# A nanobody against a quinoa DUF4283 protein

The target was a DUF4283 domain-containing protein from Chenopodium quinoa, possibly a single domain of it, and the binder was a 118-residue nanobody. The site paired a helical face with neighbouring strands and a loop. All structures and outcomes here were computed, and none was measured.

Target sequence: MVFKQTPMWVRLLDVPLKKRSLEVMYDVGEFLGGFIEADESDPLGWRDSLRIKILVDINKPLRRGLFLAMGKNQSRWVDINYERLADF

Starting nanobody: QVQLVESGGGLVQAGGSLRLSCAASGSTISNYVMGWYRQAPGKQRDFLAVISSSGIIIYADSVKGRFTISRDNAKNTAYLQMNSLKVEDTAVYYCAARRSYSGRRYYWGQGTQVTVSS

Predicted structure:
Amino acid sequence: MVFKQTPMWVRLLDVPLKKRSLEVMYDVGEFLGGFIEADESDPLGWRDSLRIKILVDINKPLRRGLFLAMGKNQSRWVDINYERLADF
Amino acid sequence: QVQLVESGGGLVQAGGSLRLSCAASGSTISNYVMGWYRQAPGKQRDFLAVISSSGIIIYADSVKGRFTISRDNAKNTAYLQMNSLKVEDTAVYYCAARRSYSGRRYYWGQGTQVTVSS
């Protein structure tokens, strides 16, 4: 096997409204393996979560979350839910 | 180009705390991903923490819960708060920066020694 990267939609949970930006979505996607696109139907996450498409290396453990700086040396845990390929 | 200078290293007892600073010049860090690494003699440079320009933070498992990365763009400075220090944290600590989005070049400070005694 040469490589096992696949496009996948993921949801970012509990991102505060003031932090819902293309910059945040892009940075998350790059840390997870490569940002492809944001959900065009709700690009700023007006619903309850941000949805982005990323490249995922399925041979590695999936990152379940990351921290988001909130100022004053505080950060917030953001859960990452993967829309799994096995559901297709 | 950005130049980086670390400070705040020194000798500390196990269980103690230190705060490292990384002062930047030549460019504002607002467009940079900032990170901290360390290197013990004869070892590879180890990743510790990174903070993106938008505030996304990743920690190495070995320091999660003990170390906190932050940035203050107004002061053009990044920080690493290190708590519950262990003897195995002894190393030269380096600040690193790379331009957000398309940057591939890493800029490094000269490093600051942290020595943790039992």

Numbering runs sequentially along each chain and follows no antibody scheme. The target's helical face included Glu23, Val24, Tyr26, Asp27, Val28 and Phe31, while its strands supplied Leu66 through Ala69, Ser75 and Trp77, with Arg63 in a loop nearby. The starting nanobody made most of its contacts through CDR2, and its CDR3 residue Tyr101 reached target Tyr26. Every swap below was made in the nanobody.

## CDR2 between helix and strand

The first variant swapped Ile56 to Val and Ile57 to Tyr. Ile56 had nestled among target Asp27, Val28, Phe31 and Leu66, while Ile57 had paired its backbone with target Phe67 and leaned on Phe67 and Ala69. Computed binding went up, and this became the current lead.

Val56 kept the old contacts and added target Val24. Tyr57 preserved the backbone pairing, reached Leu68 and hydrogen-bonded to Ser75, although nanobody Ser54 lost a backbone bond to Asp27. A ring with a polar tip plausibly suited this strand surface, but either swap could have supplied the gain.

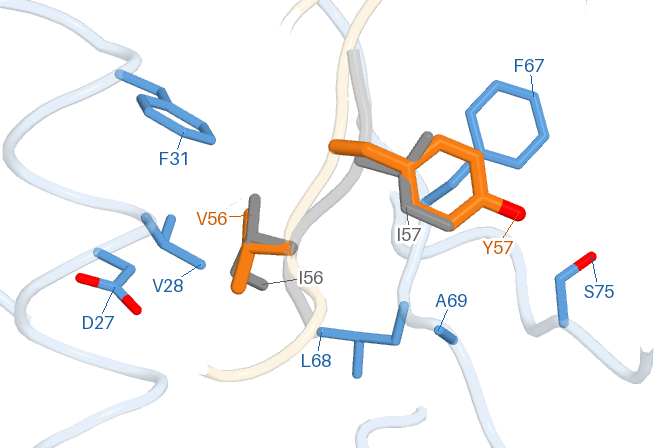
Ile56 to Val and Ile57 to Tyr near target Asp27, Phe31, Phe67 and Ser75, with old side chains gray, new ones orange and target residues blue. Throughout, dashed lines are the polar contacts of just the one model drawn; some don't hold up in repeat predictions, and the text doesn't count them.

## Around target Phe31 and the strand edge

Arg98 to Asn changed a CDR3 residue that only grazed target Phe31. Computed binding fell sharply. The model could no longer place the nanobody reliably, a result that so marginal a contact did not explain.

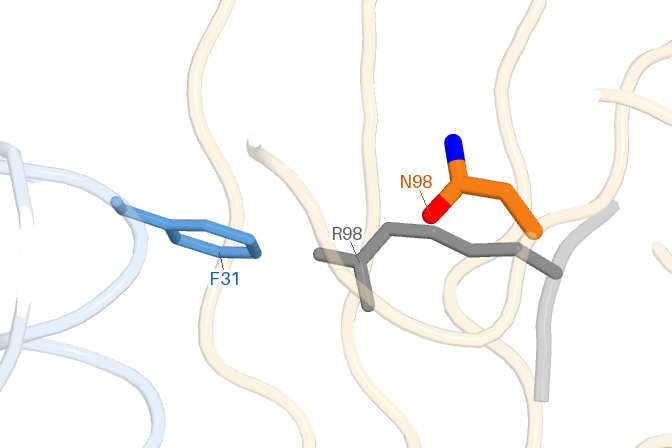
Arg98 to Asn beside target Phe31.

The next variant combined Val50 to Met with Arg105 to Pro. Val50 in CDR2 had rested on target Phe31, whereas Arg105 in CDR3 had no lasting contact. The pair was expected to hurt badly, and no dependable pose emerged. Methionine might have crowded Phe31, but its effect could not be separated from the proline's.

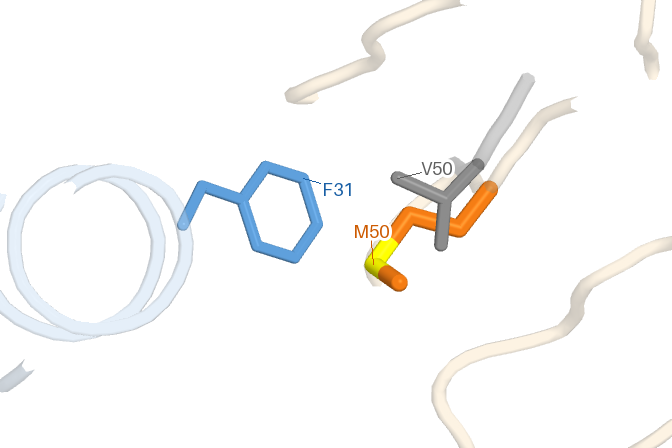
Val50 to Met beside target Phe31.

Tyr57 to Leu and Ile58 to Gln altered the ring lying across the target strand and its neighbour, which touched target Phe31, Arg63 and Leu66. Computed binding went far down. Leu57 held the backbone pairing but lost Leu68 and Ser75, and Gln58 lost Leu66. A new backbone bond from nanobody Ser54 to target Lys19 apparently could not offset the thinner hydrophobic packing.

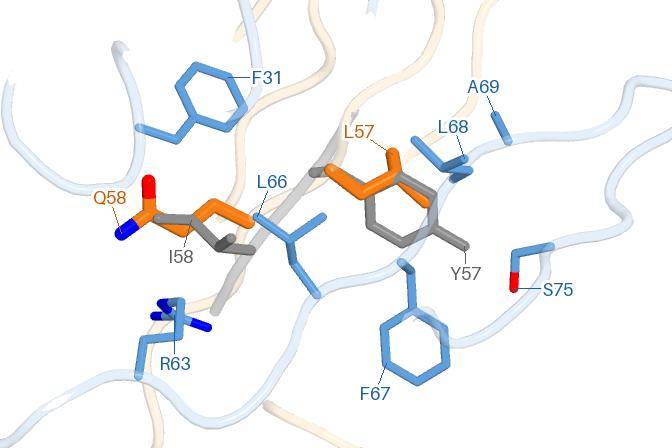
Tyr57 to Leu and Ile58 to Gln near target Phe31, Arg63, Leu66, Phe67 and Ser75.

The same residues, with the same contacts at stake, were then swapped Tyr57 to Ile and Ile58 to Gly. Computed binding went down. Ile57 lacked the Leu68 and Ser75 contacts, and Gly58 barely reached Phe31. Nanobody Val33, Ser52 and Val56 also came off Phe31, while Ser54 again found Lys19. This suggested that the side chains at 57 and 58 helped seat the wider surface against the helix.

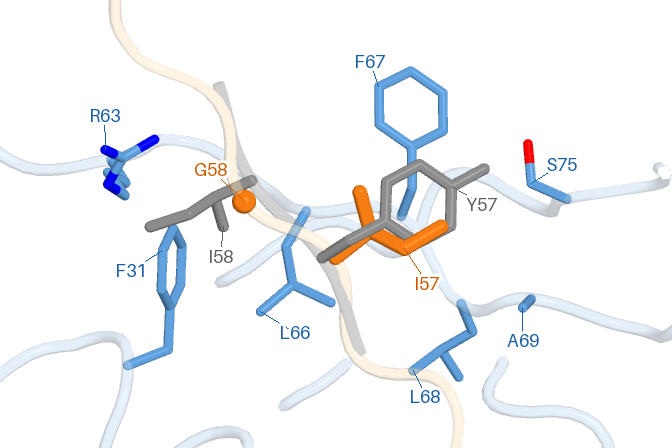
Tyr57 to Ile and Ile58 to Gly near target Phe31, Leu66, Phe67 and Ser75.

Arg105 to Pro was tried alone, at a position with no steady hold on the target. It was expected to hurt severely and left the pose uncertain. Contacts offered no explanation, but the proline was enough by itself to account for the earlier drop with Met50.

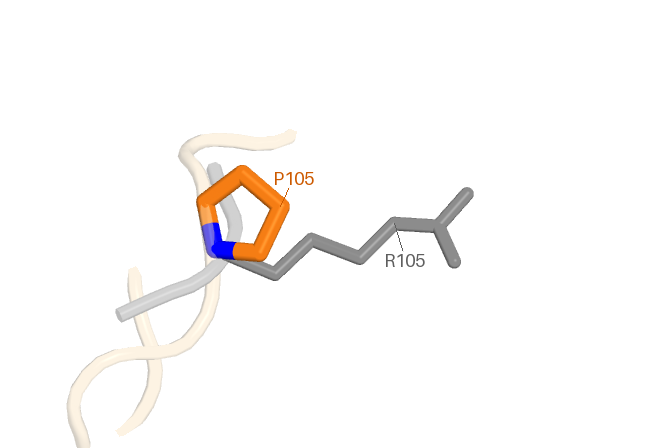
Arg105 to Pro, with no target residue close enough to draw.

Another variant carried Ile58 to Thr and Tyr59 to Glu. Ile58 had touched target Phe31, Arg63 and Leu66, and Tyr59 had lain on Phe67 with a backbone bond to Arg63. Computed binding dropped steeply. Thr58 hydrogen-bonded to Arg63 and kept Leu66 but left Phe31, while Glu59 only brushed Arg63 and Phe67. Polar side chains probably covered the two phenylalanines poorly, even with a positive charge close to the glutamate.

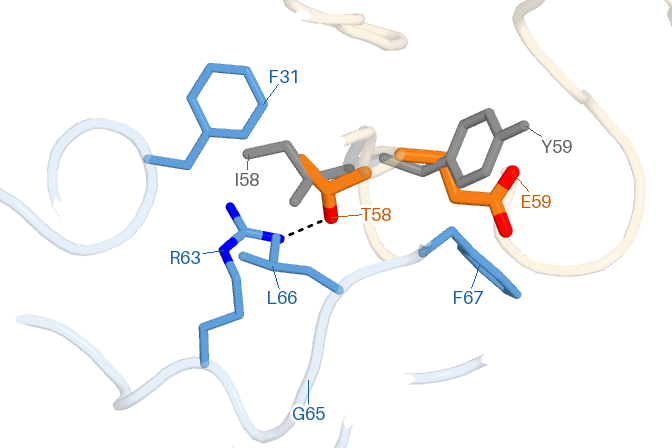
Ile58 to Thr and Tyr59 to Glu near target Phe31, Arg63, Leu66 and Phe67.

Ser54 to Thr came with Tyr57 to Glu. Ser54 had touched target Glu23 and Val24 and hydrogen-bonded to Asp27, while Tyr57 spanned Phe67 to Ala69 and bonded to Ser75. These swaps were expected to hurt greatly, and the model found no convincing arrangement. Either a charge on the hydrophobic strand or an extra methyl against the helix could have been responsible.

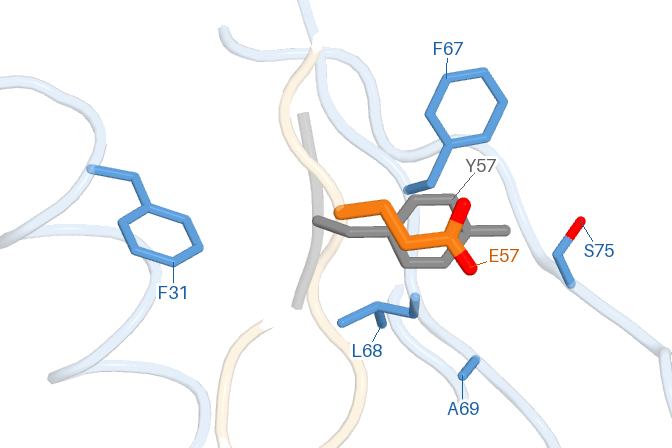
Tyr57 to Glu, laid onto the earlier design's pose, near target Phe67, Leu68, Ala69 and Ser75.

Tyr59 to Ile, on its own, replaced the ring resting on target Phe67 at a position whose backbone bonded to Arg63. Computed binding rose, making this the current lead, with Val56 and Tyr57 retained. Ile59 still lay against Phe67. The Arg63 bond disappeared, but nanobody Ser54 recovered its backbone bond to Asp27, so the smaller hydrophobic side chain may have let CDR2 settle more comfortably.

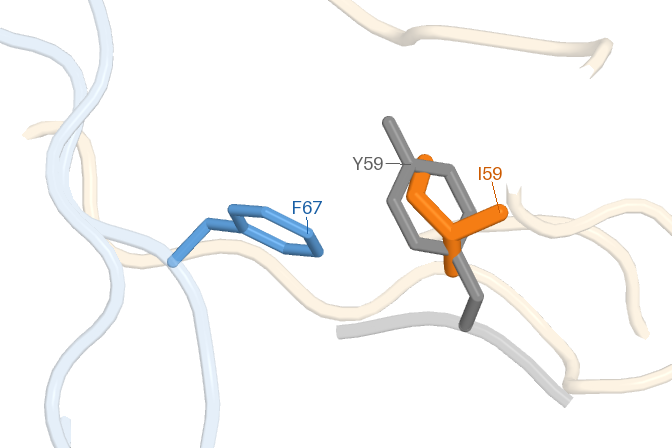
Tyr59 to Ile beside target Phe67.

## CDR2 around target Asp27 and along the strand

Ser52 to Asp changed a residue that hydrogen-bonded to target Asp27 and touched Phe31. Computed binding plunged, with no trustworthy pose remaining. The likely cause was the exchange of a hydrogen-bond donor for a negative charge directly facing another.

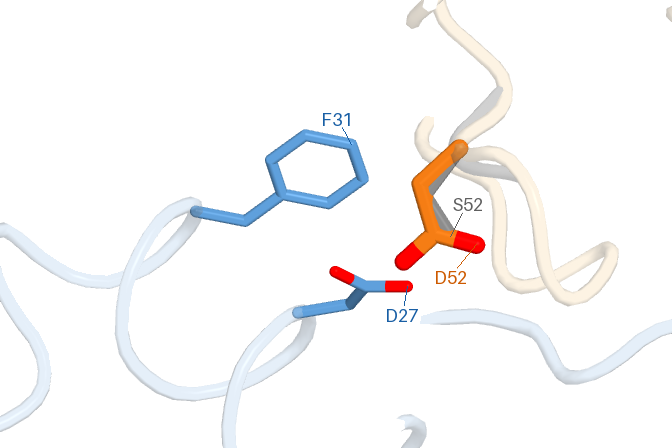
Ser52 to Asp, laid onto the earlier design's pose, near target Asp27 and Phe31.

Ser53 to Gln was paired with Gly55 to Arg. Ser53 had only skimmed target Glu23 and Asp27, and Gly55 had made a backbone bond with Ala69. The combination was expected to hurt. Gln53 stayed peripheral, while Arg55 kept the bond and added packing on Ala69. With little lost at the interface, one possible explanation was that the CDR2 turn preferred glycine's flexibility.

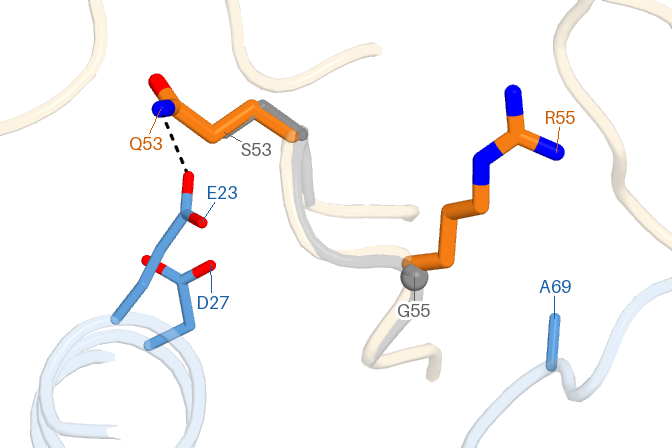
Gly55 to Arg and Ser53 to Gln near target Glu23, Asp27 and Ala69.

Ser53 to Pro and Ile59 to Leu altered the same peripheral serine and the side chain on target Phe67. Computed binding held about level, and the current lead stayed. Pro53 just brushed Asp27, and Leu59 still covered Phe67, consistent with some latitude at both positions.

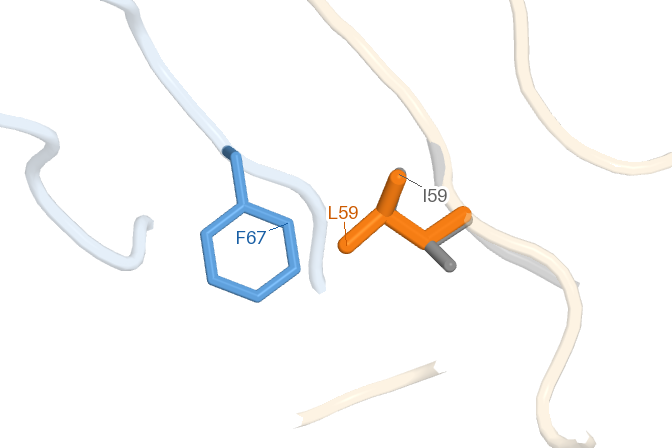
Ile59 to Leu beside target Phe67.

Ser52 to Asp returned alongside Val56 to Ile, affecting the bond to target Asp27 and the packing among Val24, Val28, Phe31 and Leu66. Computed binding went down heavily, and the pose was unresolved. Asp52 alone had done the same, so little could be learned about Ile56.

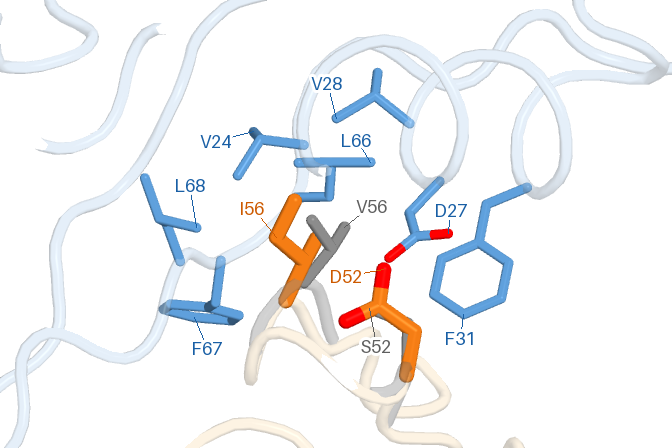
Val56 to Ile and Ser52 to Asp, laid onto the earlier design's pose, near target Asp27, Val28, Phe31 and Leu66.

Ser52 to Asp was also combined with Ile58 to Leu. The serine had bonded to target Asp27, and the isoleucine had touched Phe31 and Arg63. This was expected to hurt considerably and gave no reliable placement. The presumed charge repulsion would have masked any effect of leucine.

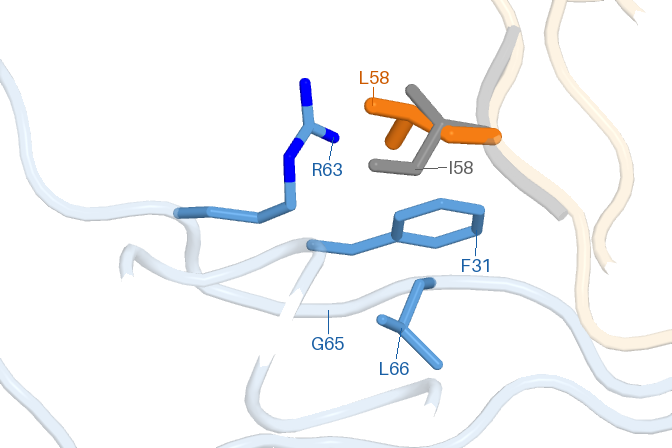
Ile58 to Leu, laid onto the earlier design's pose, near target Phe31, Arg63 and Leu66.

Ser52 to Asn and Tyr57 to Glu replaced the hydroxyl-bearing partners of target Asp27 and Ser75. Computed binding fell a long way, again without a settled pose. Asparagine carried no charge but may have been too bulky. Alternatively, Glu57, now seen in two strongly disfavored variants, may have caused the drop.

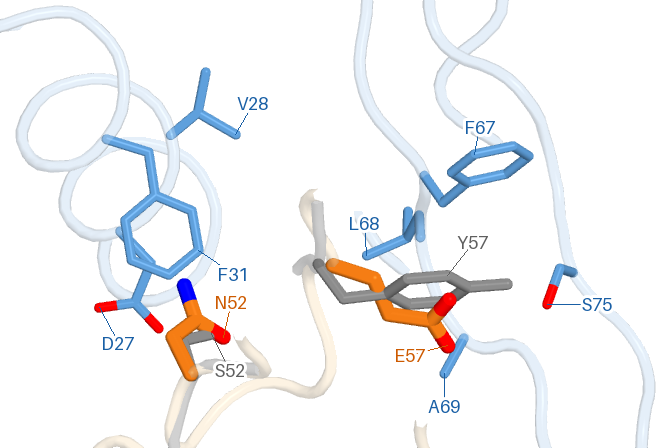
Tyr57 to Glu and Ser52 to Asn, laid onto the earlier design's pose, near target Asp27, Phe31, Phe67 and Ser75.

Tyr57 to Ile and Ile58 to Gly were repeated on the Ile59 lead, where the old residues touched target Phe67, Ala69 and Ser75, and Phe31 and Arg63, respectively. Computed binding went far down. Ile57 lost Ser75, Gly58 scarcely met Phe31, and nanobody Val33 and Ser52 left that ring too. Ser54 traded its backbone bond from Asp27 to Lys19, while Val56 gained Leu68 and framework Lys64 gained Trp77. The nanobody seemed to have shifted at the expense of its grip on Phe31.

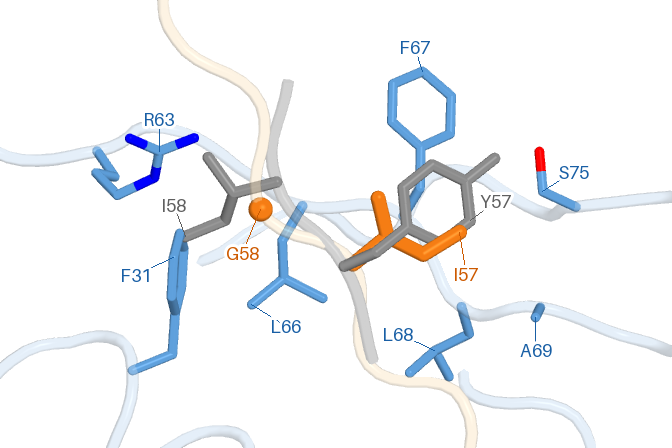
Tyr57 to Ile and Ile58 to Gly near target Phe31, Arg63, Phe67 and Ser75.

## CDR3

Arg98 to Asn and Arg105 to Pro were made together on the Ile59 lead, in which neither arginine steadily touched the target. Computed binding went up, and the variant became the current lead.

Neither new residue made a steady contact. Elsewhere, nanobody Tyr101 gained a hydrogen bond to target Asp27, Tyr57 regained Leu68, and Lys64 reached Phe67. The pair may have reshaped CDR3 to present Tyr101 better. Each swap alone had sharply lowered computed binding, but on the Tyr59 lead, so the reversal could reflect their combination, the Ile59 background or both.

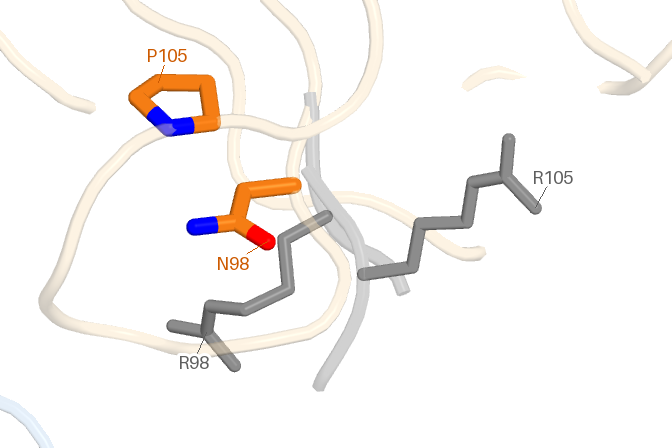
Arg98 to Asn and Arg105 to Pro, with no target residue close enough to draw.

## The whole interface

That variant was the best overall, carrying Val56, Tyr57, Ile59, Asn98 and Pro105. Its computed binding was far above the starting design's, and its interface was predicted with confidence.

Final nanobody: QVQLVESGGGLVQAGGSLRLSCAASGSTISNYVMGWYRQAPGKQRDFLAVISSSGVYIIADSVKGRFTISRDNAKNTAYLQMNSLKVEDTAVYYCAANRSYSGRPYYWGQGTQVTVSS

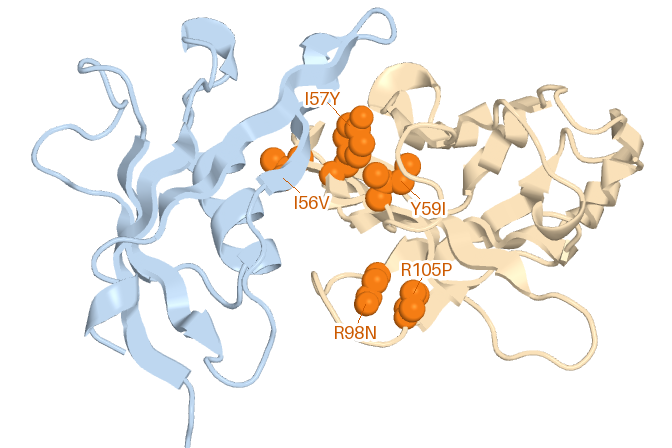
The final complex, with the target pale blue, the nanobody pale orange and side chains that differ from the start as orange spheres.

The predictions favored a CDR2 that bridged helix and strand. On the helix, target Asp27 took hydrogen bonds from small, neutral Ser52 and Ser54 and from CDR3 Tyr101. Target Phe31 was surrounded by nanobody Val33, Val50, Val56, Ile58 and Tyr101, mostly compact hydrophobic side chains. Along the strand, the favored arrangement had backbone bonds from Gly55 to target Ala69 and from Tyr57 to Phe67, with the tyrosine reaching Ser75 and isoleucine or leucine at 59 covering Phe67.

The clearest thing to avoid was a negative charge at nanobody position 52. Variants with glutamate at 57 or 59, polar residues or glycine at 58, or arginine at 55 were also disfavored, though always alongside another swap. Asn98 and Pro105 were favored only as a pair, in the design that already had Ile59.